Designing a minibinder against ribonuclease H

Let us begin with a histidine. It sits on a helix of our target, a ribonuclease H from the fungal group leotiomyceta, and three different residues of the starting binder meet it. Histidine is a versatile partner, because its ring offers a flat face for packing and nitrogens for hydrogen bonds.

Here is the target: MVYQIHIYVDGGCRGNGKPGAVGAAAALFKKRFGRWSRASKRLLPRFPAPTNQRAEITAIKLGIEKAMDRIHELHGHPKVRVVIYSDSDYAIKCMTTWIYKWLRNDWTNARGVEVANRDLIEEASDLDDTLRTMAKVKYKWVPRNETKRADDLVNEALDEQ

And here is the starting minibinder, 81 residues long: MRTRVEKIIALLLKPYRRYRLRRYERGDYTYTVAEDEDGRPLAVVGEPRGPRRPLRGGRRFLIFDPYNAEALAEAYAEVRR

Predicted complex (target, then binder):
């Protein structure tokens, strides 16, 4: 039997790339008896300033880390399938489609310059490679109303900044 | 500051308290091996030496984790010899 892990992620930013912007990311998975395991984190405030795109990639990274934490807790090391749910078409395309081109062309976009957010996307890709040694991994787009718990955590983290 | 390979190993081995890293150069790869206190392999990560095209699917690293013991043991035997 294959153990299923379903992780919902969201990221958000206020001030989107301007000085003083704040960003946060959240990841959640449902536990037994209706309980949720949750994590959130703040984005660093500079170099570069937070953006919505960077927050969504950070959320993917946090989701992968949470999946690995859960796998480490499992007894008997079963076969595992992980599904990561996001409302970010951008973040999902980074992880599932665009990454293959970038790895072949040394992270170069159509204009001949380095791909935006390469630092975070490359880190997320390394995390994805690692998780795929432990599990089968799928990314699934969902509408915003299916990531509401993650969105609430993101807003809480943003309010605290 | 940890390298990308060291970060991968730290993620694979998060439940492990103590391990040491050893490096081997074999063929076109540099391998980093994590061993427990008894010298048993816990993980092996291979990185291509020099300029090379990525592995199929764009992946850069060969990763052998503790949850696939047979593959890990085979990799360890090869890189150690």
């Amino acid at each position: 039997m294959v153990y299923q892990i379903h992780i919902y992620v969201d990221g958000g930013c206020r001030g989107n790339g301007k000085p003083g912007a704040v960003g946060a990311a959240a990841a959640l998975f449902k536990k037994r008896f209706g309980r949720w395991s949750r994590a959130s984190k703040r984005l660093l405030p500079r170099f570069p300033a937070p953006t919505n795109q960077r927050a969504e990639i950070t959320a993917i990274k946090l989701g992968i880390e949470k999946a690995m934490d859960r796998i480490h807790e499992l007894h008997g090391h079963p076969k595992v399938r992980v599904v990561i749910y996001s409302d970010s078409d951008y973040a999902i395309k980074c992880m599932t489609t665009w990454i293959y081109k970038w790895l072949r062309n040394d992270w170069t976009n159509a204009r001949g310059v380095e791909v935006a957010n390469r630092d975070l996307i490359e880190e997320a890709s390394d995390l994805d490679d690692t998780l795929r040694t432990m599990a089968k991994v799928k990314y699934k787009w969902v509408p915003r109303n299916e990531t509401k718990r993650a969105d609430d955590l993101v807003n809480e983290a943003l309010d605290e900044q | 500051m940890r390298t990308r390979v060291e970060k991968i190993i730290a993620l694979l081995l998060k439940p492990y308290r103590r391990y040491r890293l050893r490096r081997y150069e074999r063929g076109d790869y540099t391998y980093t091996v994590a061993e427990d206190e008894d010298g048993r392999p816990l993980a092996v990560v291979g990185e291509p030496r020099g300029p090379r095209r990525p592995l199929r699917g764009g992946r850069r690293f060969l990763i052998f984790d503790p949850y696939n013991a047979e593959a890990l043991a085979e990799a360890y035997a090869e890189v150690r010899r």

Every structure and outcome we discuss is a computed prediction, and none comes from an experiment.

Our histidine is target His72, and around it gather binder Leu11, Pro15 and Tyr67. The binder's first helix lays Leu11 against target Met68 and Leu127, and Leu12 against target Thr130. Binder Arg4 forms salt bridges with target Glu122 and Asp126, as binder Lys14 does with target Asp69. Each round makes replacements in the parent sequence, meaning the best binder so far.

Round 1. We start with Gly58Leu and Phe61Arg, both at loop positions. Gly58 grazes target Tyr100 and Leu103, and Phe61 just reaches target Asp126. The variant comes out far behind in the prediction and has no reliable placement on the target. The loop may need the flexibility of glycine or the ring of phenylalanine, but we cannot separate the two effects.

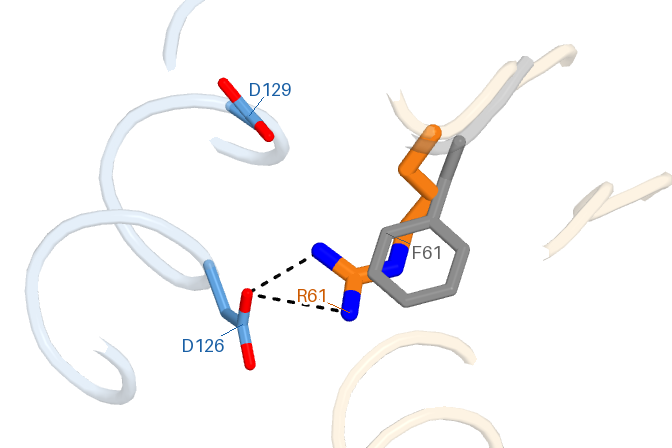
Binder Phe61Arg near target Asp126 and Asp129, with the old side chain in gray, the new one in orange and target residues in blue. Here and below, any dashes link polar atoms that lie close in one sampled model; only those that persist from model to model count as bonds in the text.

Round 2. Pro15Ser and Arg59Asn change two loop residues, which rest against target His72 and Asp129 respectively. Together they are predicted to be very harmful. No trustworthy binding arrangement emerges, so we have no new contacts to read. Serine may loosen a loop that proline holds rigid, or asparagine may lack the reach and positive charge that suit an acidic neighbor.

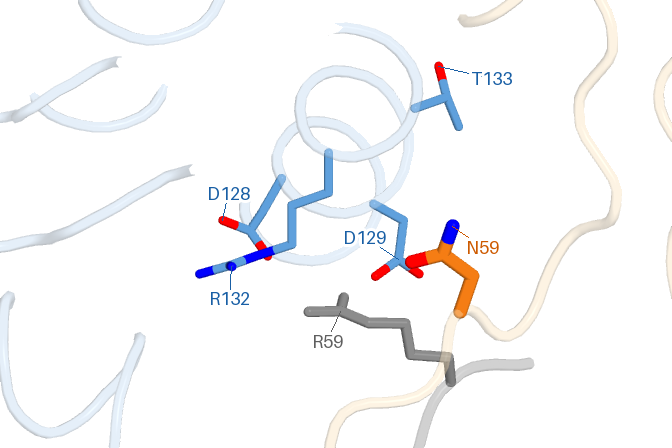
Binder Arg59Asn with target Asp128, Asp129, Arg132 and Thr133.

Round 3. Now consider Pro15Thr with Tyr67Asn. Both original residues lean on target His72, and Tyr67, in another loop, also hydrogen-bonds to it and contacts target His77 and Met134. The prediction puts this pair far behind the parent sequence, with the binder's position uncertain. Asparagine cannot cover the surface that an aromatic ring does, though losing the proline could also be responsible.

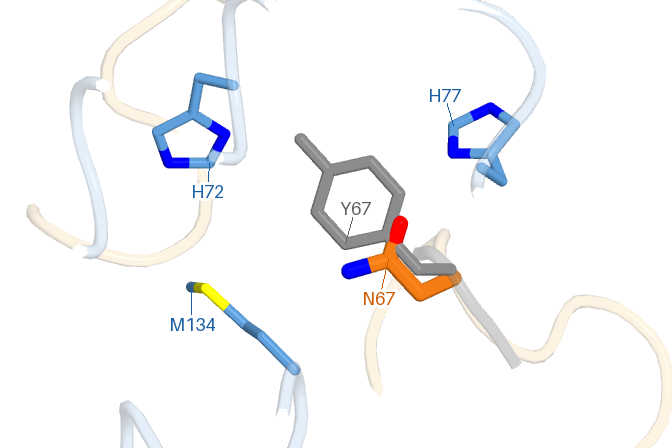
Binder Tyr67Asn with target His72, His77 and Met134.

Round 4. Ile63Val removes a single carbon from a residue on the fourth strand that lies against target Asp129 and Thr133. It is predicted to be very harmful, and the complex can no longer be modelled with confidence. Perhaps isoleucine fits closely here, with little tolerance for a gap.

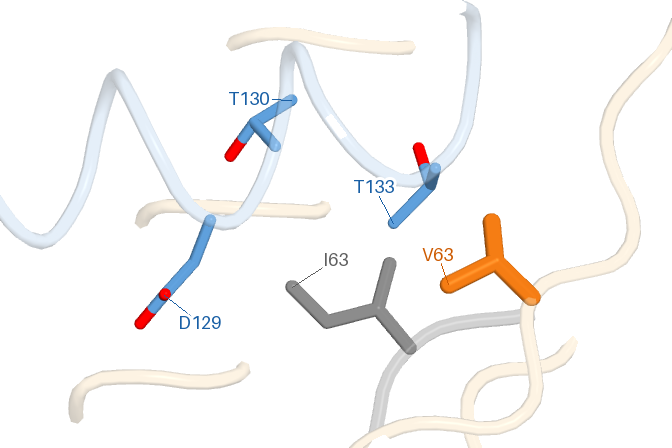
Binder Ile63Val beside target Asp129, Thr130 and Thr133.

Round 5. Ile63Ala cuts further into the same side chain, the one facing target Asp129 and Thr133. This comes out behind in the prediction, though by less than valine. Alanine makes no lasting target contact, and the binder shifts. Binder Ile8 and Arg60 now meet target Asp126, the arginine through a salt bridge. Meanwhile, binder Arg59 and Asp65 leave target Asp129 and Thr133, and binder Tyr67 loses its hydrogen bond. Both shorter residues fare worse than isoleucine, but the penalty does not follow size, possibly because the alanine variant finds partial compensation in its new position.

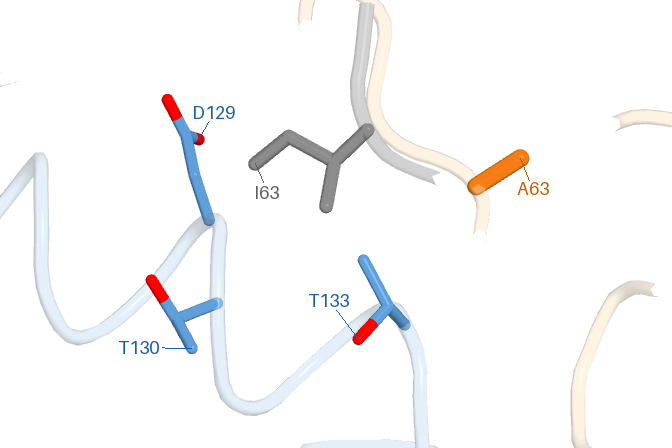
Binder Ile63Ala beside target Asp129, Thr130 and Thr133.

Round 6. With Arg59Leu and Phe61Leu, we exchange the arginine on target Asp129 and the phenylalanine that brushes target Asp126. The pair falls far behind in the prediction, and no dependable complex appears. A hydrophobic leucine may be a poor substitute for arginine beside an aspartate, but the missing ring at position 61 is another candidate.

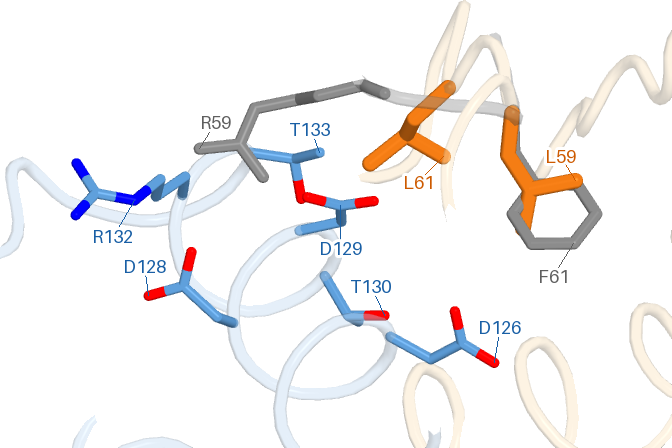
Binder Arg59Leu and Phe61Leu, laid onto the pose of the parent sequence, near target Asp126, Asp129 and Thr133.

Round 7. Tyr67Gly removes the whole side chain that meets target His72, His77 and Met134. The predicted harm is large. Glycine only skims target His77, and binder Asp65 stops packing against target Thr133. With position 67 changed alone, we can infer that the tyrosine matters, probably by covering this patch and steadying its loop.

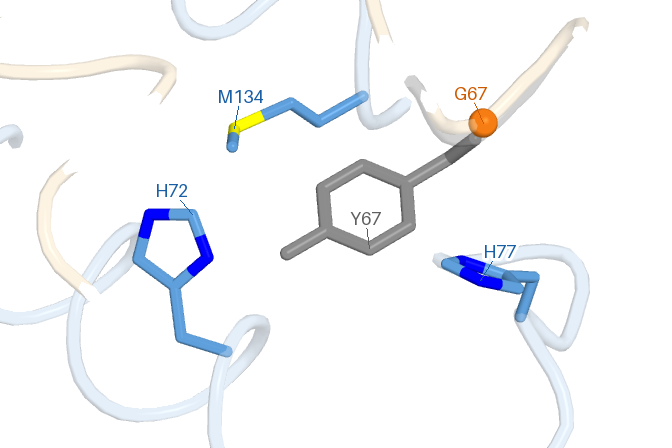
Binder Tyr67Gly with target His72, His77 and Met134.

Round 8. Val44Leu takes us to the third strand, where the valine has no sustained contact with the target. The variant comes out ahead in the prediction and becomes the parent sequence. Leucine has no sustained contact either, so the interface does not explain the gain. Better packing within the binder is one possibility.

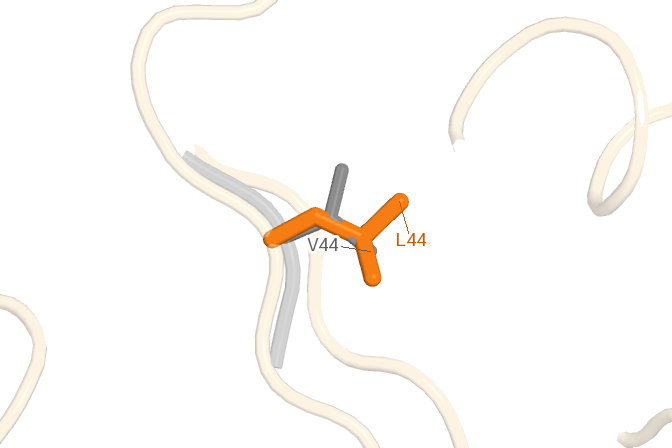
Binder Val44Leu, with no target residue close enough to draw.

Round 9. Pro66Leu alters the loop residue just before Tyr67, a proline with no regular partner on the target. The replacement is predicted to be helpful, and we carry it forward. The backbone at Leu66 now hydrogen-bonds to target His77. Binder Asp65 trades packing for a hydrogen bond with target Thr133, and binder Tyr67 reaches target Ile71. Proline restricts the backbone and has no amide hydrogen to donate, so removing it plausibly lets this loop settle more favorably.

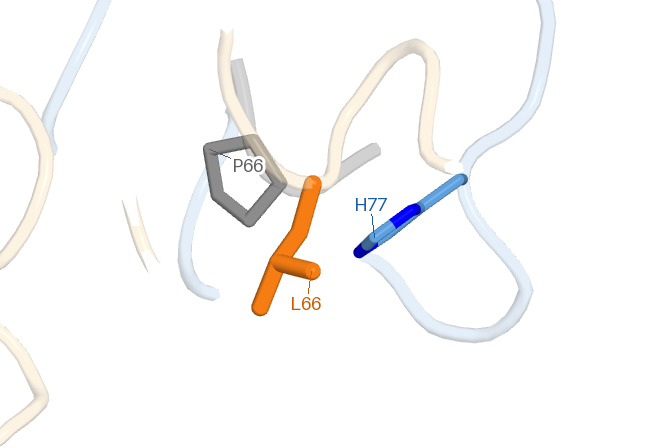
Binder Pro66Leu next to target His77.

Round 10. Glu70Lys reverses a charge on the second helix, at a position that does not steadily engage the target. It is predicted to be harmless but brings no clear gain, so we keep the glutamate. Lysine finds no stable partner either, which may be why the charge matters so little.

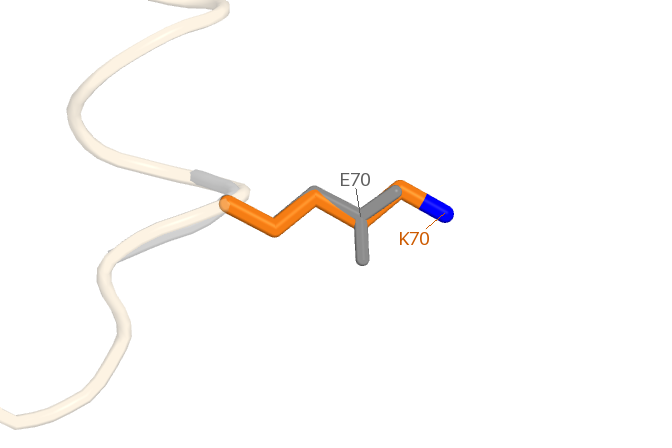
Binder Glu70Lys, with no target residue near enough to show.

Round 11. Next come two loop replacements, Gly57Asp and Tyr67Trp. Gly57 lightly touches target Tyr100, while Tyr67 sits against target Ile71, His77 and Met134 and hydrogen-bonds to His72. The prediction places the pair ahead, and both enter the parent sequence. Asp57 holds no steady contact, whereas Trp67 packs against all four of the tyrosine's partners, without the hydrogen bond. Binder Leu66 also gains packing against target His77. The broader ring is the likelier cause, although neither replacement is tested alone.

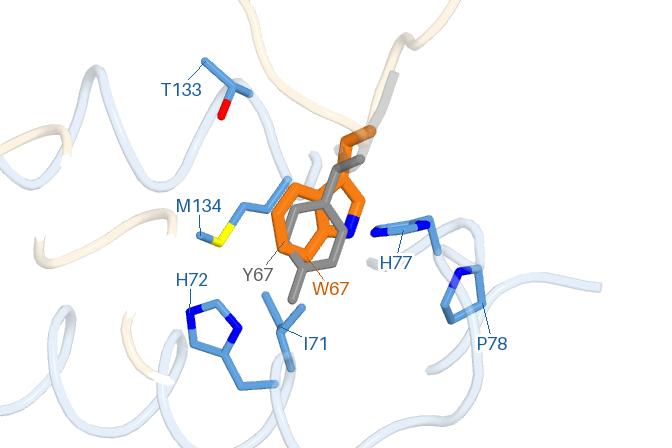
Binder Tyr67Trp among target Ile71, His72, His77, Pro78, Thr133 and Met134.

Round 12. Trp67Val puts a small, branched side chain where tryptophan spans target Ile71, His72, His77 and Met134. This lands far behind in the prediction. Valine manages only a glancing contact with target Thr133, and binder Leu66 no longer rests on target His77, although binder Ile8 picks up target Thr130. Being hydrophobic is apparently insufficient here without the breadth of a ring.

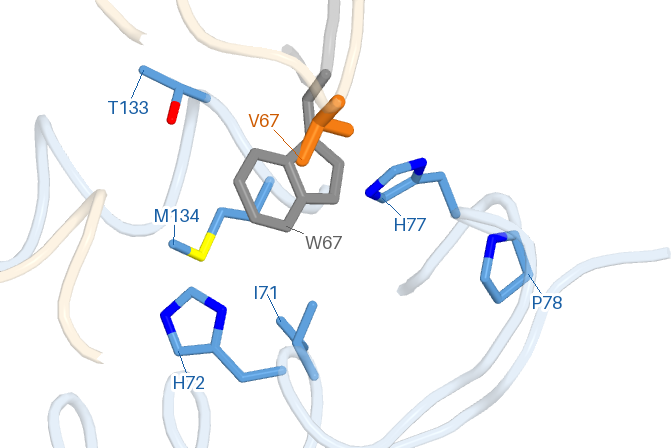
Binder Trp67Val among target Ile71, His72, His77, Pro78, Thr133 and Met134.

Round 13. Leu11Trp arrives with Asp65Leu. On the first helix, Leu11 contacts target Met68 and Leu127 and makes a backbone hydrogen bond to His72, while the loop residue Asp65 hydrogen-bonds to target Thr133. The combination is predicted to be strongly harmful. Trp11 keeps the leucine's contacts and adds target Glu65 and Thr130, but binder Leu65 has no lasting partner, and binder Leu66 loses its packing with target His77. The lost hydrogen bond may unsettle the loop, or the bulky tryptophan may disturb the fit.

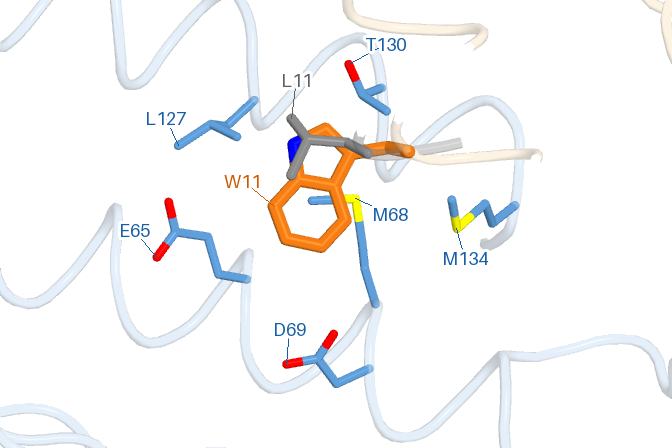
Binder Leu11Trp with target Glu65, Met68, Asp69, Leu127, Thr130 and Met134.

Round 14. Phe61Met changes only the loop residue that grazes target Asp126. In the prediction, it comes out far behind the parent sequence. Methionine makes faint contact with target Asp126 and Asp129, binder Ile8 gains target Asp126, and the packing between binder Leu66 and target His77 disappears. The phenylalanine's own contact hardly explains so large an effect, so its ring may instead support the binder's shape.

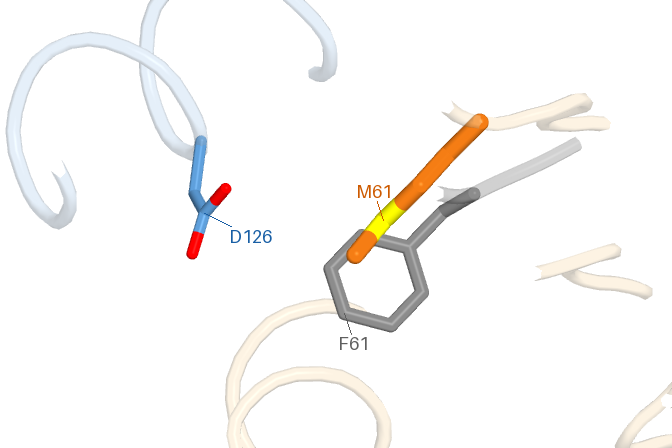
Binder Phe61Met near target Asp126.

Round 15. Leu66Tyr introduces an aromatic ring at the loop position resting on target His77. It is predicted to be very harmful. Tyr66 keeps that contact and adds target Met134, and binder Leu11 gains target Thr130. Binder Trp67, however, loses target His72 as it picks up Pro78. The tyrosine may nudge its neighbor out of place, a reminder that extra contacts need not improve a design.

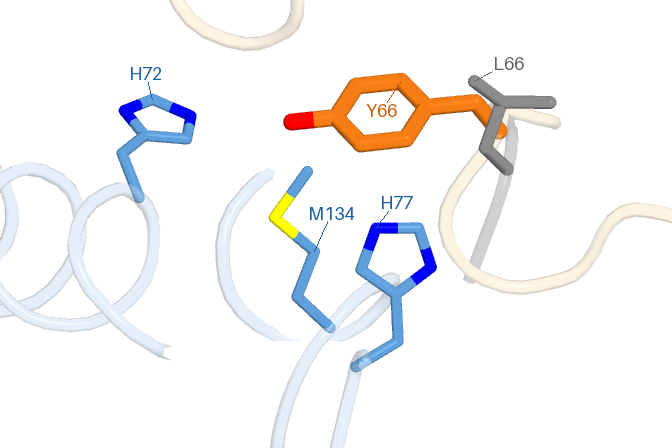
Binder Leu66Tyr with target His72, His77 and Met134.

That brings us to the best design overall, the one from round 11: MRTRVEKIIALLLKPYRRYRLRRYERGDYTYTVAEDEDGRPLALVGEPRGPRRPLRDGRRFLIFDLWNAEALAEAYAEVRR

It carries Val44Leu, Gly57Asp, Pro66Leu and Tyr67Trp. It comes out far ahead of the starting design in the prediction, and its interface is modelled with confidence, although binder Arg52 lies near the like charge of target Arg118.

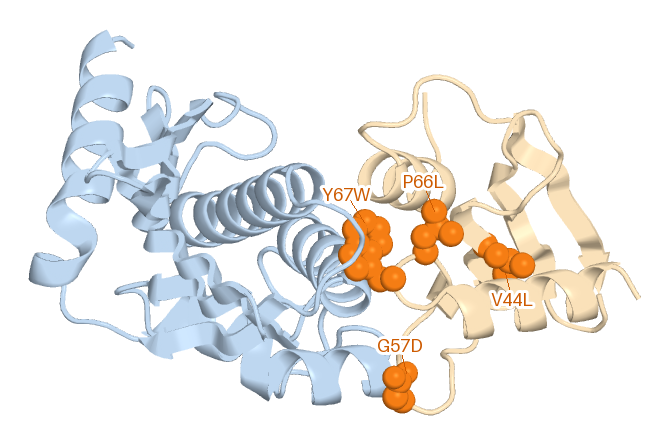
The whole final complex, with the target in pale blue, the binder in pale orange and the side chains that differ from the start as orange spheres.

So what does this target want from a binder? The predictions favor a broad aromatic side chain at binder position 67, tryptophan in our best design, against target Ile71, His72, His77 and Met134. Beside it they prefer leucine at 66 to either proline or tyrosine. They also favor isoleucine at 63 against target Asp129 and Thr133, along with phenylalanine at 61 and leucine at 44, which may both act through the binder's own structure.

The rest of the modelled interface rests on less direct evidence. Positively charged Arg4, Lys14 and Arg59 of the binder face acidic target residues, and its Leu11 and Leu12 provide hydrophobic packing. Binder Pro15 lies against target His72, and binder Asp65 hydrogen-bonds to target Thr133. None of these is replaced alone, so keeping them is the cautious choice. Above all, the predictions argue against shrinking positions 63 or 67, giving up the ring at 61, or putting a bulky tyrosine at 66 beside the tryptophan.